# Mutating a nanobody against a bacterial ArsR-type helix-turn-helix protein

The surface covered by the nanobody spanned a pair of strands, parts of several helices and a loop near the C-terminus of the target, a bacterial HTH ArsR-type domain-containing protein.

Target sequence: MELVQLYRAFADATRLRILCVLQDGPLCVCHFQTVLAEPQVKISKHLGYLRERGLVVASRRGNWVIYALPPERARSTELEANLACLADCVKTDAEFKRDRARLKKLDVACSPVAGKRDAEAACGCAEAG

Starting nanobody: QVKLQESGGGLVQPGESLTLSCAVSVRDFFLWTLGWYRQAPGKQREMVASIDFIDGTEYLDSVKGRFTVSRDNTKNTVKLQMNSLKPEDTAIYYCNARLKFRGRGYNYWGQGTQVTVSS

Residues are numbered sequentially along each chain, without an antibody scheme. Initially, CDR2 lay against target Val57, Pro71 and Arg73, CDR3 ran past target Asp24, and CDR1 and CDR3 met around target Pro112 and Val113. All structures and binding outcomes were computed rather than measured. Each step mutated the parent sequence, meaning the best nanobody up to that point, and was compared with it.

## Asp28Asn + Phe101Arg

In the binder, Asp28 of CDR1 only grazed target Trp64, Glu120, Cys123 and Gly124, while Phe101 of CDR3 rested on target Pro112. With asparagine and arginine in their places, predicted affinity decreased sharply. The complex could not be modelled reliably, leaving the new contacts unknown. A charged side chain may have suited the proline surface poorly, but the two mutations were not separated.

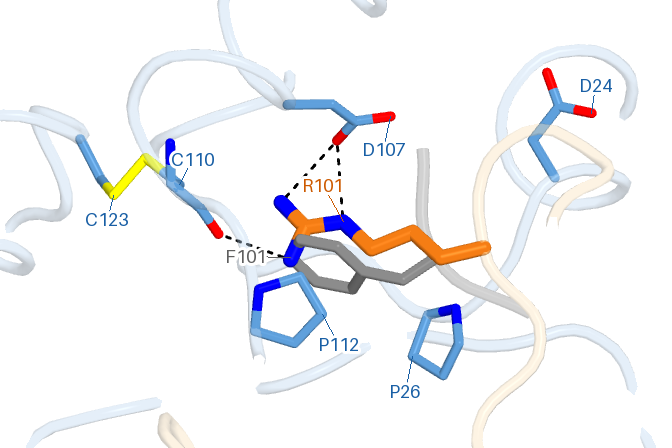
Phe101Arg, with the old side chain in gray, the new one in orange, and target residues including Pro26, Cys110 and Pro112 in blue. Here and below, any dashes link polar atoms that lie close in one sampled model; only those that persist from model to model count as bonds in the text.

## Arg27Pro + Arg98Met

Arg27 of CDR1 shared a backbone hydrogen bond with target Pro112 and lay against both it and Cys123; Arg98 of CDR3 had no lasting target contact. Computed binding went down when they became proline and methionine. Pro27 still touched target Pro112 but lost the hydrogen bond, consistent with proline's lack of an amide hydrogen. Binder Val2 and Trp32 also left target Val113. Met98 made no steady contact, although an indirect effect remained possible.

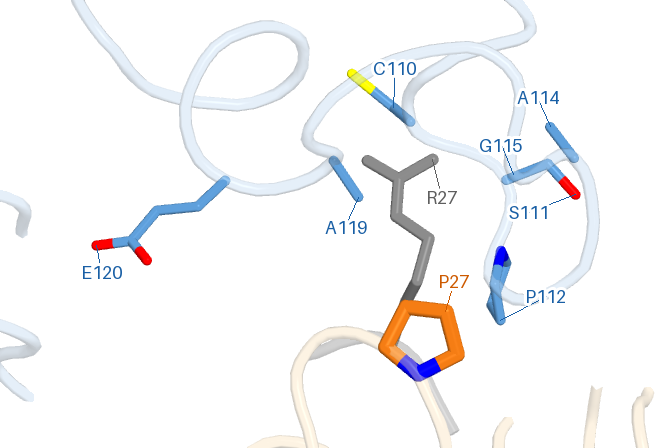
Arg27Pro beside target Ser111, Pro112 and Ala114.

## Ser50Asp + Phe53Tyr

Both mutations fell in CDR2, where Ser50 brushed target Arg73 and Phe53 covered target Val57, Ser59 and Ala68. The variant outperformed the parent sequence in silico and replaced it.

Asp50 formed a salt bridge with target Arg73, joining binder Asp52 and Glu58 around that positive charge. Tyr53 sat against target Ala68 and Pro71 and hydrogen-bonded to the backbone of Leu69. Elsewhere, binder Asp28 gained a salt bridge to target Arg61. Both the added carboxylate and the added hydroxyl appeared to have found partners, so either or both could account for the gain.

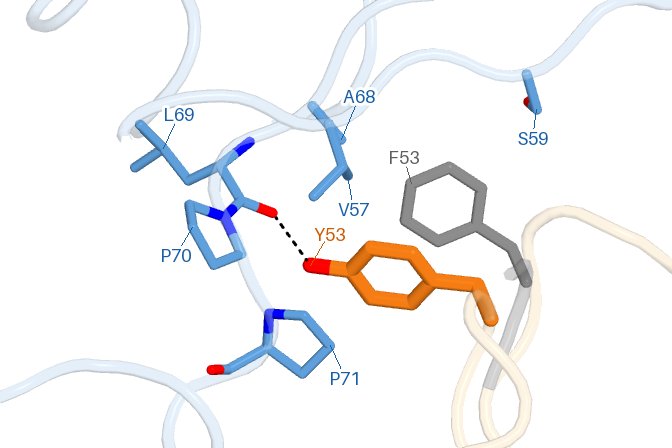
Phe53Tyr among target Val57, Ala68, Leu69 and Pro71.

## Tyr106Ile + Tyr108Lys

This step replaced two CDR3 tyrosines that leaned on target Val113, with Tyr106 also reaching target Pro112. Predicted affinity was lower. Ile106 retained only the valine contact, and Lys108 had no stable partner. Thinner cover of this nonpolar patch was a plausible cause.

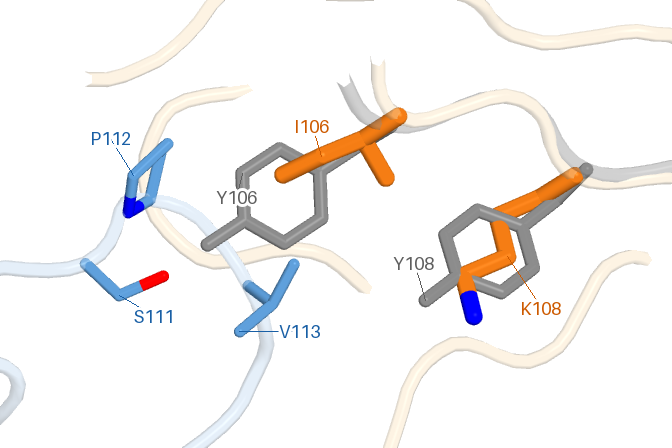
Tyr106Ile + Tyr108Lys near target Ser111, Pro112 and Val113.

## Gly103Thr

Gly103 of CDR3 was hydrogen-bonded to target Asp24, backbone to backbone. Threonine here was predicted to be very harmful. That bond disappeared, binder Lys100 lost its hold on target Gln23 and Asp24, and binder Leu99 left target Pro26. New packing by binder Arg102 did not compensate. Glycine probably allowed a close approach or a loop conformation that a branched side chain could not.

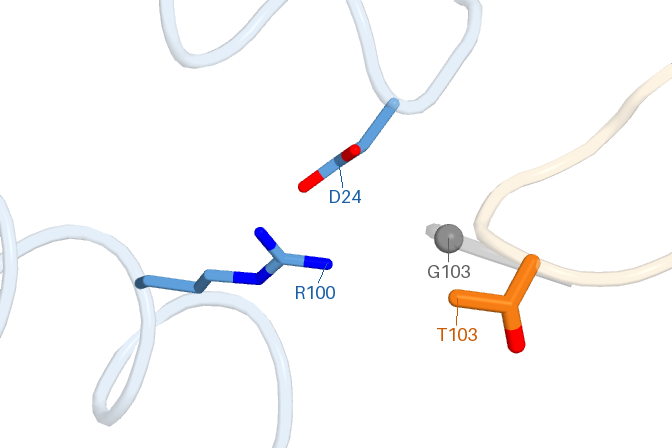
Gly103Thr with target Asp24 and Arg100.

## Arg27Lys

Binder Arg27, which contacted target Pro112 and Cys123, was exchanged for another long, positive residue. Predicted affinity was essentially unchanged, and the parent sequence kept arginine. Lys27 preserved the backbone bond to target Pro112, lost Cys123, and added a contact with Val113 and a hydrogen bond to the Ser111 backbone. These changes apparently balanced out.

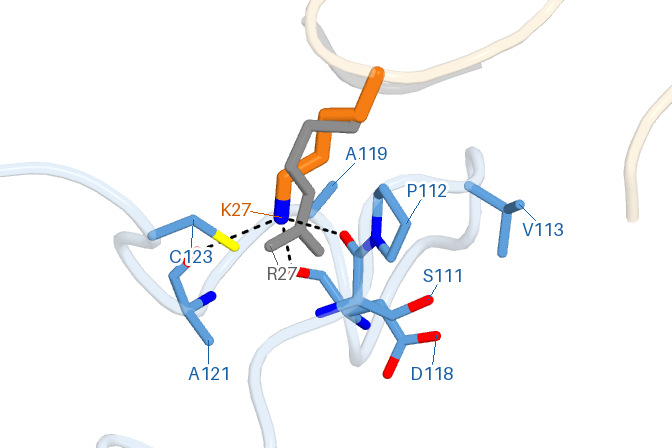
Arg27Lys alongside target Ser111, Pro112, Val113 and Cys123.

## Tyr108Ile

Binder Tyr108, which lay against target Val113, was next mutated alone, to isoleucine. Computed binding went up, and Ile108 entered the parent sequence. The contacts did not explain why: Ile108 only skimmed the valine, and binder Asp28 came close to the like-charged target Glu120. The result did suggest that the earlier double mutant had suffered from losing Tyr106 or introducing lysine, rather than from losing the ring at 108.

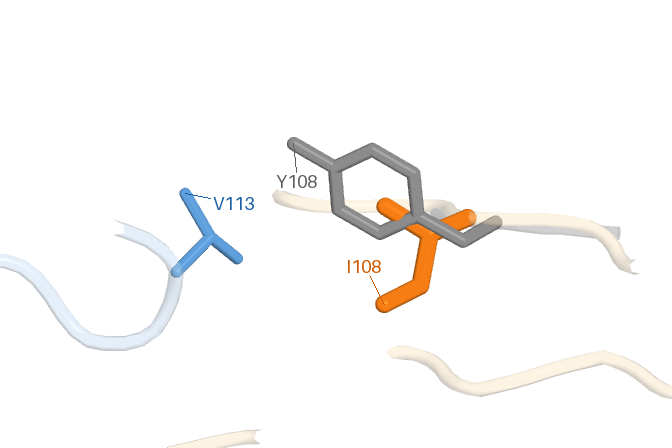
Tyr108Ile next to target Val113.

## Trp32Val + Arg102Lys

Trp32 of CDR1 covered target Pro112 and Val113. Arg102 of CDR3 lay along target Leu103 and Leu106, hydrogen-bonding to target His31 and the backbones of Asp24 and Leu106. Substituting valine and lysine made predicted affinity much lower.

Val32 no longer held contact with the target, and binder Arg27 also let go of target Pro112. Lys102 kept both bonds to the target backbone and gained target Lys104, but lost His31. Removal of the large indole, the guanidinium group or both may have been responsible.

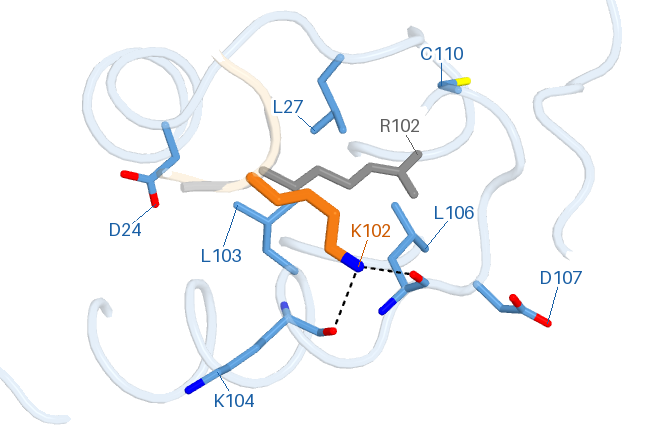
Arg102Lys amid target Asp24, Leu103, Lys104 and Leu106.

## Asp50Val + Ile51Lys

In CDR2, Asp50 was salt-bridged to target Arg73, which Ile51 scarcely reached. With valine and lysine there, computed binding fell steeply. Neither new residue engaged the target, and binder Asp52 stopped packing against the arginine. Removing an acid while adding a base probably spoiled the charge complementarity of this region.

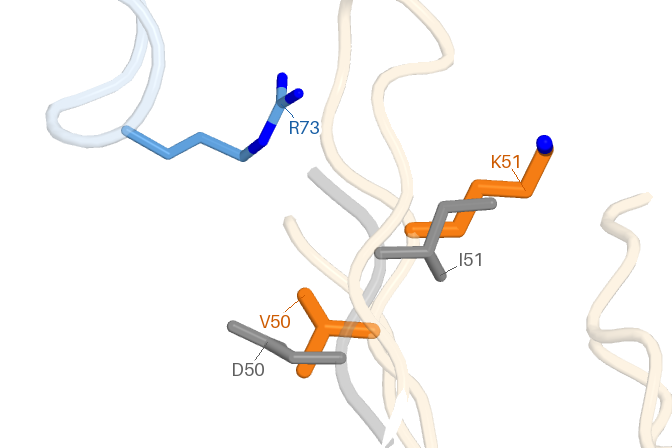
Asp50Val + Ile51Lys with target Arg73.

## Phe101Ile + Arg102Ile

Isoleucines replaced binder Phe101, then touching target Cys110 and Pro112, and binder Arg102, with its bonds to target Asp24, His31 and Leu106. The pair underperformed in silico. Ile101 touched target Pro26 and Pro112. Ile102 kept the Asp24 bond and contact with the target leucines, but lost the hydrogen bonds to His31 and Leu106. Aliphatic packing seemed an incomplete substitute for the aromatic ring, the polar bonds or both.

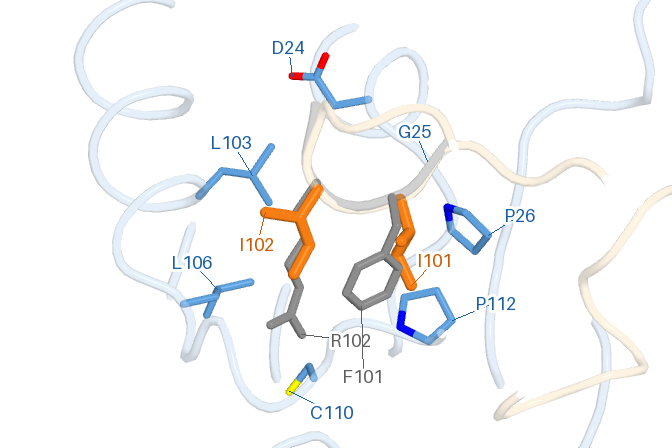
Phe101Ile + Arg102Ile near target Pro26, Leu103, Leu106 and Pro112.

## Val26Phe + Arg27Gln

Val26 of CDR1 made only glancing contact with target Pro112, whereas its neighbour Arg27 by now engaged target Ser111, Pro112, Ala119, Glu120 and Cys123. Predicted affinity decreased with the two mutations. Phe26 found target Val113, while Gln27 bonded to the backbones of target Ser111 and Ala114 but had none of the arginine's packing. That loss may have outweighed the new contacts.

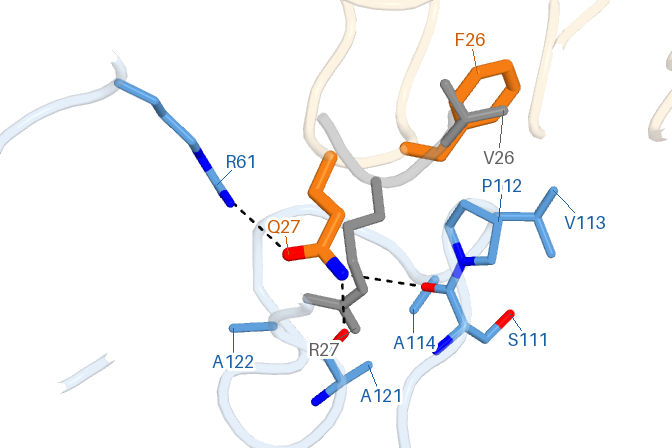
Val26Phe + Arg27Gln beside target Ser111, Pro112, Val113 and Ala114.

## Tyr53Phe + Phe101Val

This step removed the hydroxyl of binder Tyr53, a residue bonded to the backbone of target Leu69, and shortened binder Phe101, which rested on target Cys110 and Pro112. The combination was predicted to be strongly harmful. Phe53 still packed against the target but lacked the hydrogen bond, and Val101 touched only target Pro112. Both losses were plausible contributors, in unknown proportions.

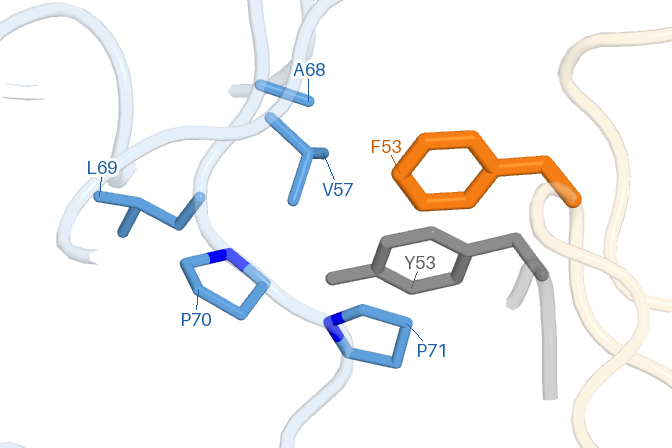
Tyr53Phe with target Val57, Ala68, Leu69 and Pro71.

## Arg102Tyr

Tyrosine was placed at binder position 102, where arginine linked target Asp24, His31, Leu103 and Leu106. Computed binding dropped markedly. Yet Tyr102 kept all those partners and added target Leu27, Asp107 and Cys110, so broader contact did not mean higher predicted affinity. It lacked the hydrogen bond to the Leu106 backbone, and the loss of positive charge near target Asp24 and Asp107 may also have mattered.

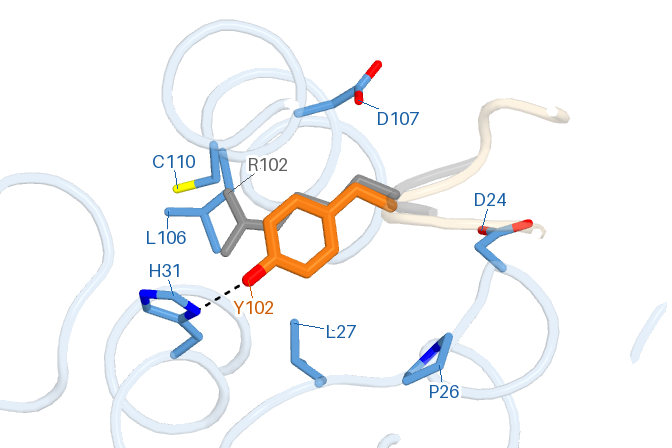
Arg102Tyr among target Asp24, Leu27, His31, Leu106 and Asp107.

## Arg27Trp + Ile51Gln

Binder Arg27 stretched from the target's Pro112 loop to the helix bearing Ala119 and Cys123, while binder Ile51 lay at the fringe of target Arg73. The tryptophan and glutamine variant underperformed by a wide margin in silico. Trp27 kept much of the packing and bonded to the backbone of target Ala119, but lost Ser111 and Glu120. Gln51 remained peripheral. The cause may have been lost charge near target Glu120, or a disturbance of the nanobody's own packing by glutamine.

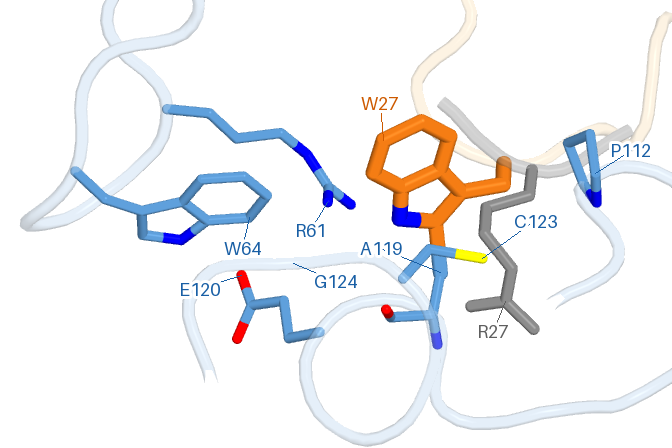
Arg27Trp near target Pro112, Ala119, Glu120 and Cys123.

## Ile51Leu

Binder Ile51, hardly in contact with target Arg73, was changed to its isomer leucine. The mutation was predicted to be harmless but brought no gain, and it was not retained. Leu51 was equally marginal to the interface, and its similar size and hydrophobicity probably left CDR2 undisturbed.

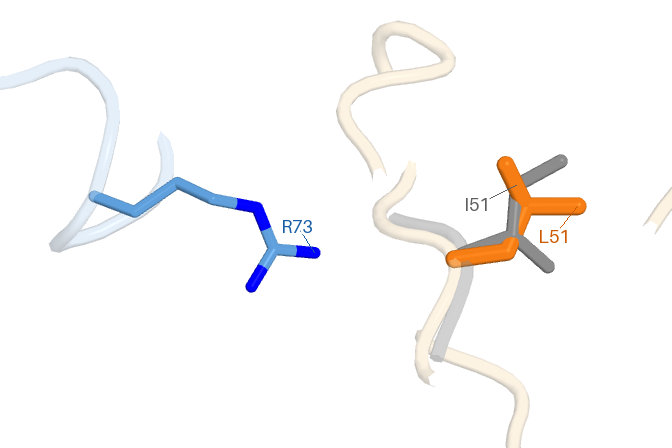
Ile51Leu beside target Arg73.

## Ser50Asp + Phe53Tyr + Tyr108Ile: the resulting design

The best design carried these three mutations. Its interface was modelled with confidence, and its predicted affinity was much higher than that of the starting nanobody.

Final nanobody: QVKLQESGGGLVQPGESLTLSCAVSVRDFFLWTLGWYRQAPGKQREMVADIDYIDGTEYLDSVKGRFTVSRDNTKNTVKLQMNSLKPEDTAIYYCNARLKFRGRGYNIWGQGTQVTVSS

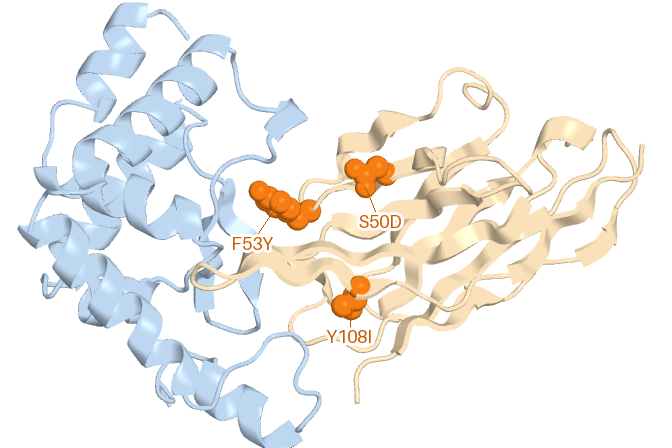
The final complex, with the target in pale blue, the binder in pale orange, and the side chains of Ser50Asp, Phe53Tyr and Tyr108Ile as orange spheres.

The predictions favored an acidic CDR2, with Asp50, Asp52 and Glu58 surrounding target Arg73, together with a tyrosine at 53 that could both pack and bond to the target backbone. Around target Pro112 and Val113, they favored keeping the binder's aromatic Trp32, Phe101 and Tyr106, although each was changed only alongside another residue. Binder position 27 did best with a long, positive side chain, either arginine or lysine. At the margins, isoleucine was preferred to tyrosine at 108, and 51 accepted isoleucine or leucine.

Single mutations gave the clearest evidence in CDR3, where the predictions strongly preferred arginine to tyrosine at 102 and glycine to threonine at 103, the positions that paired with the backbone of target Asp24. On this computed evidence, the changes to avoid were crowding that glycine, replacing that arginine, shrinking the aromatics around target Pro112, and making CDR2 more positive opposite target Arg73.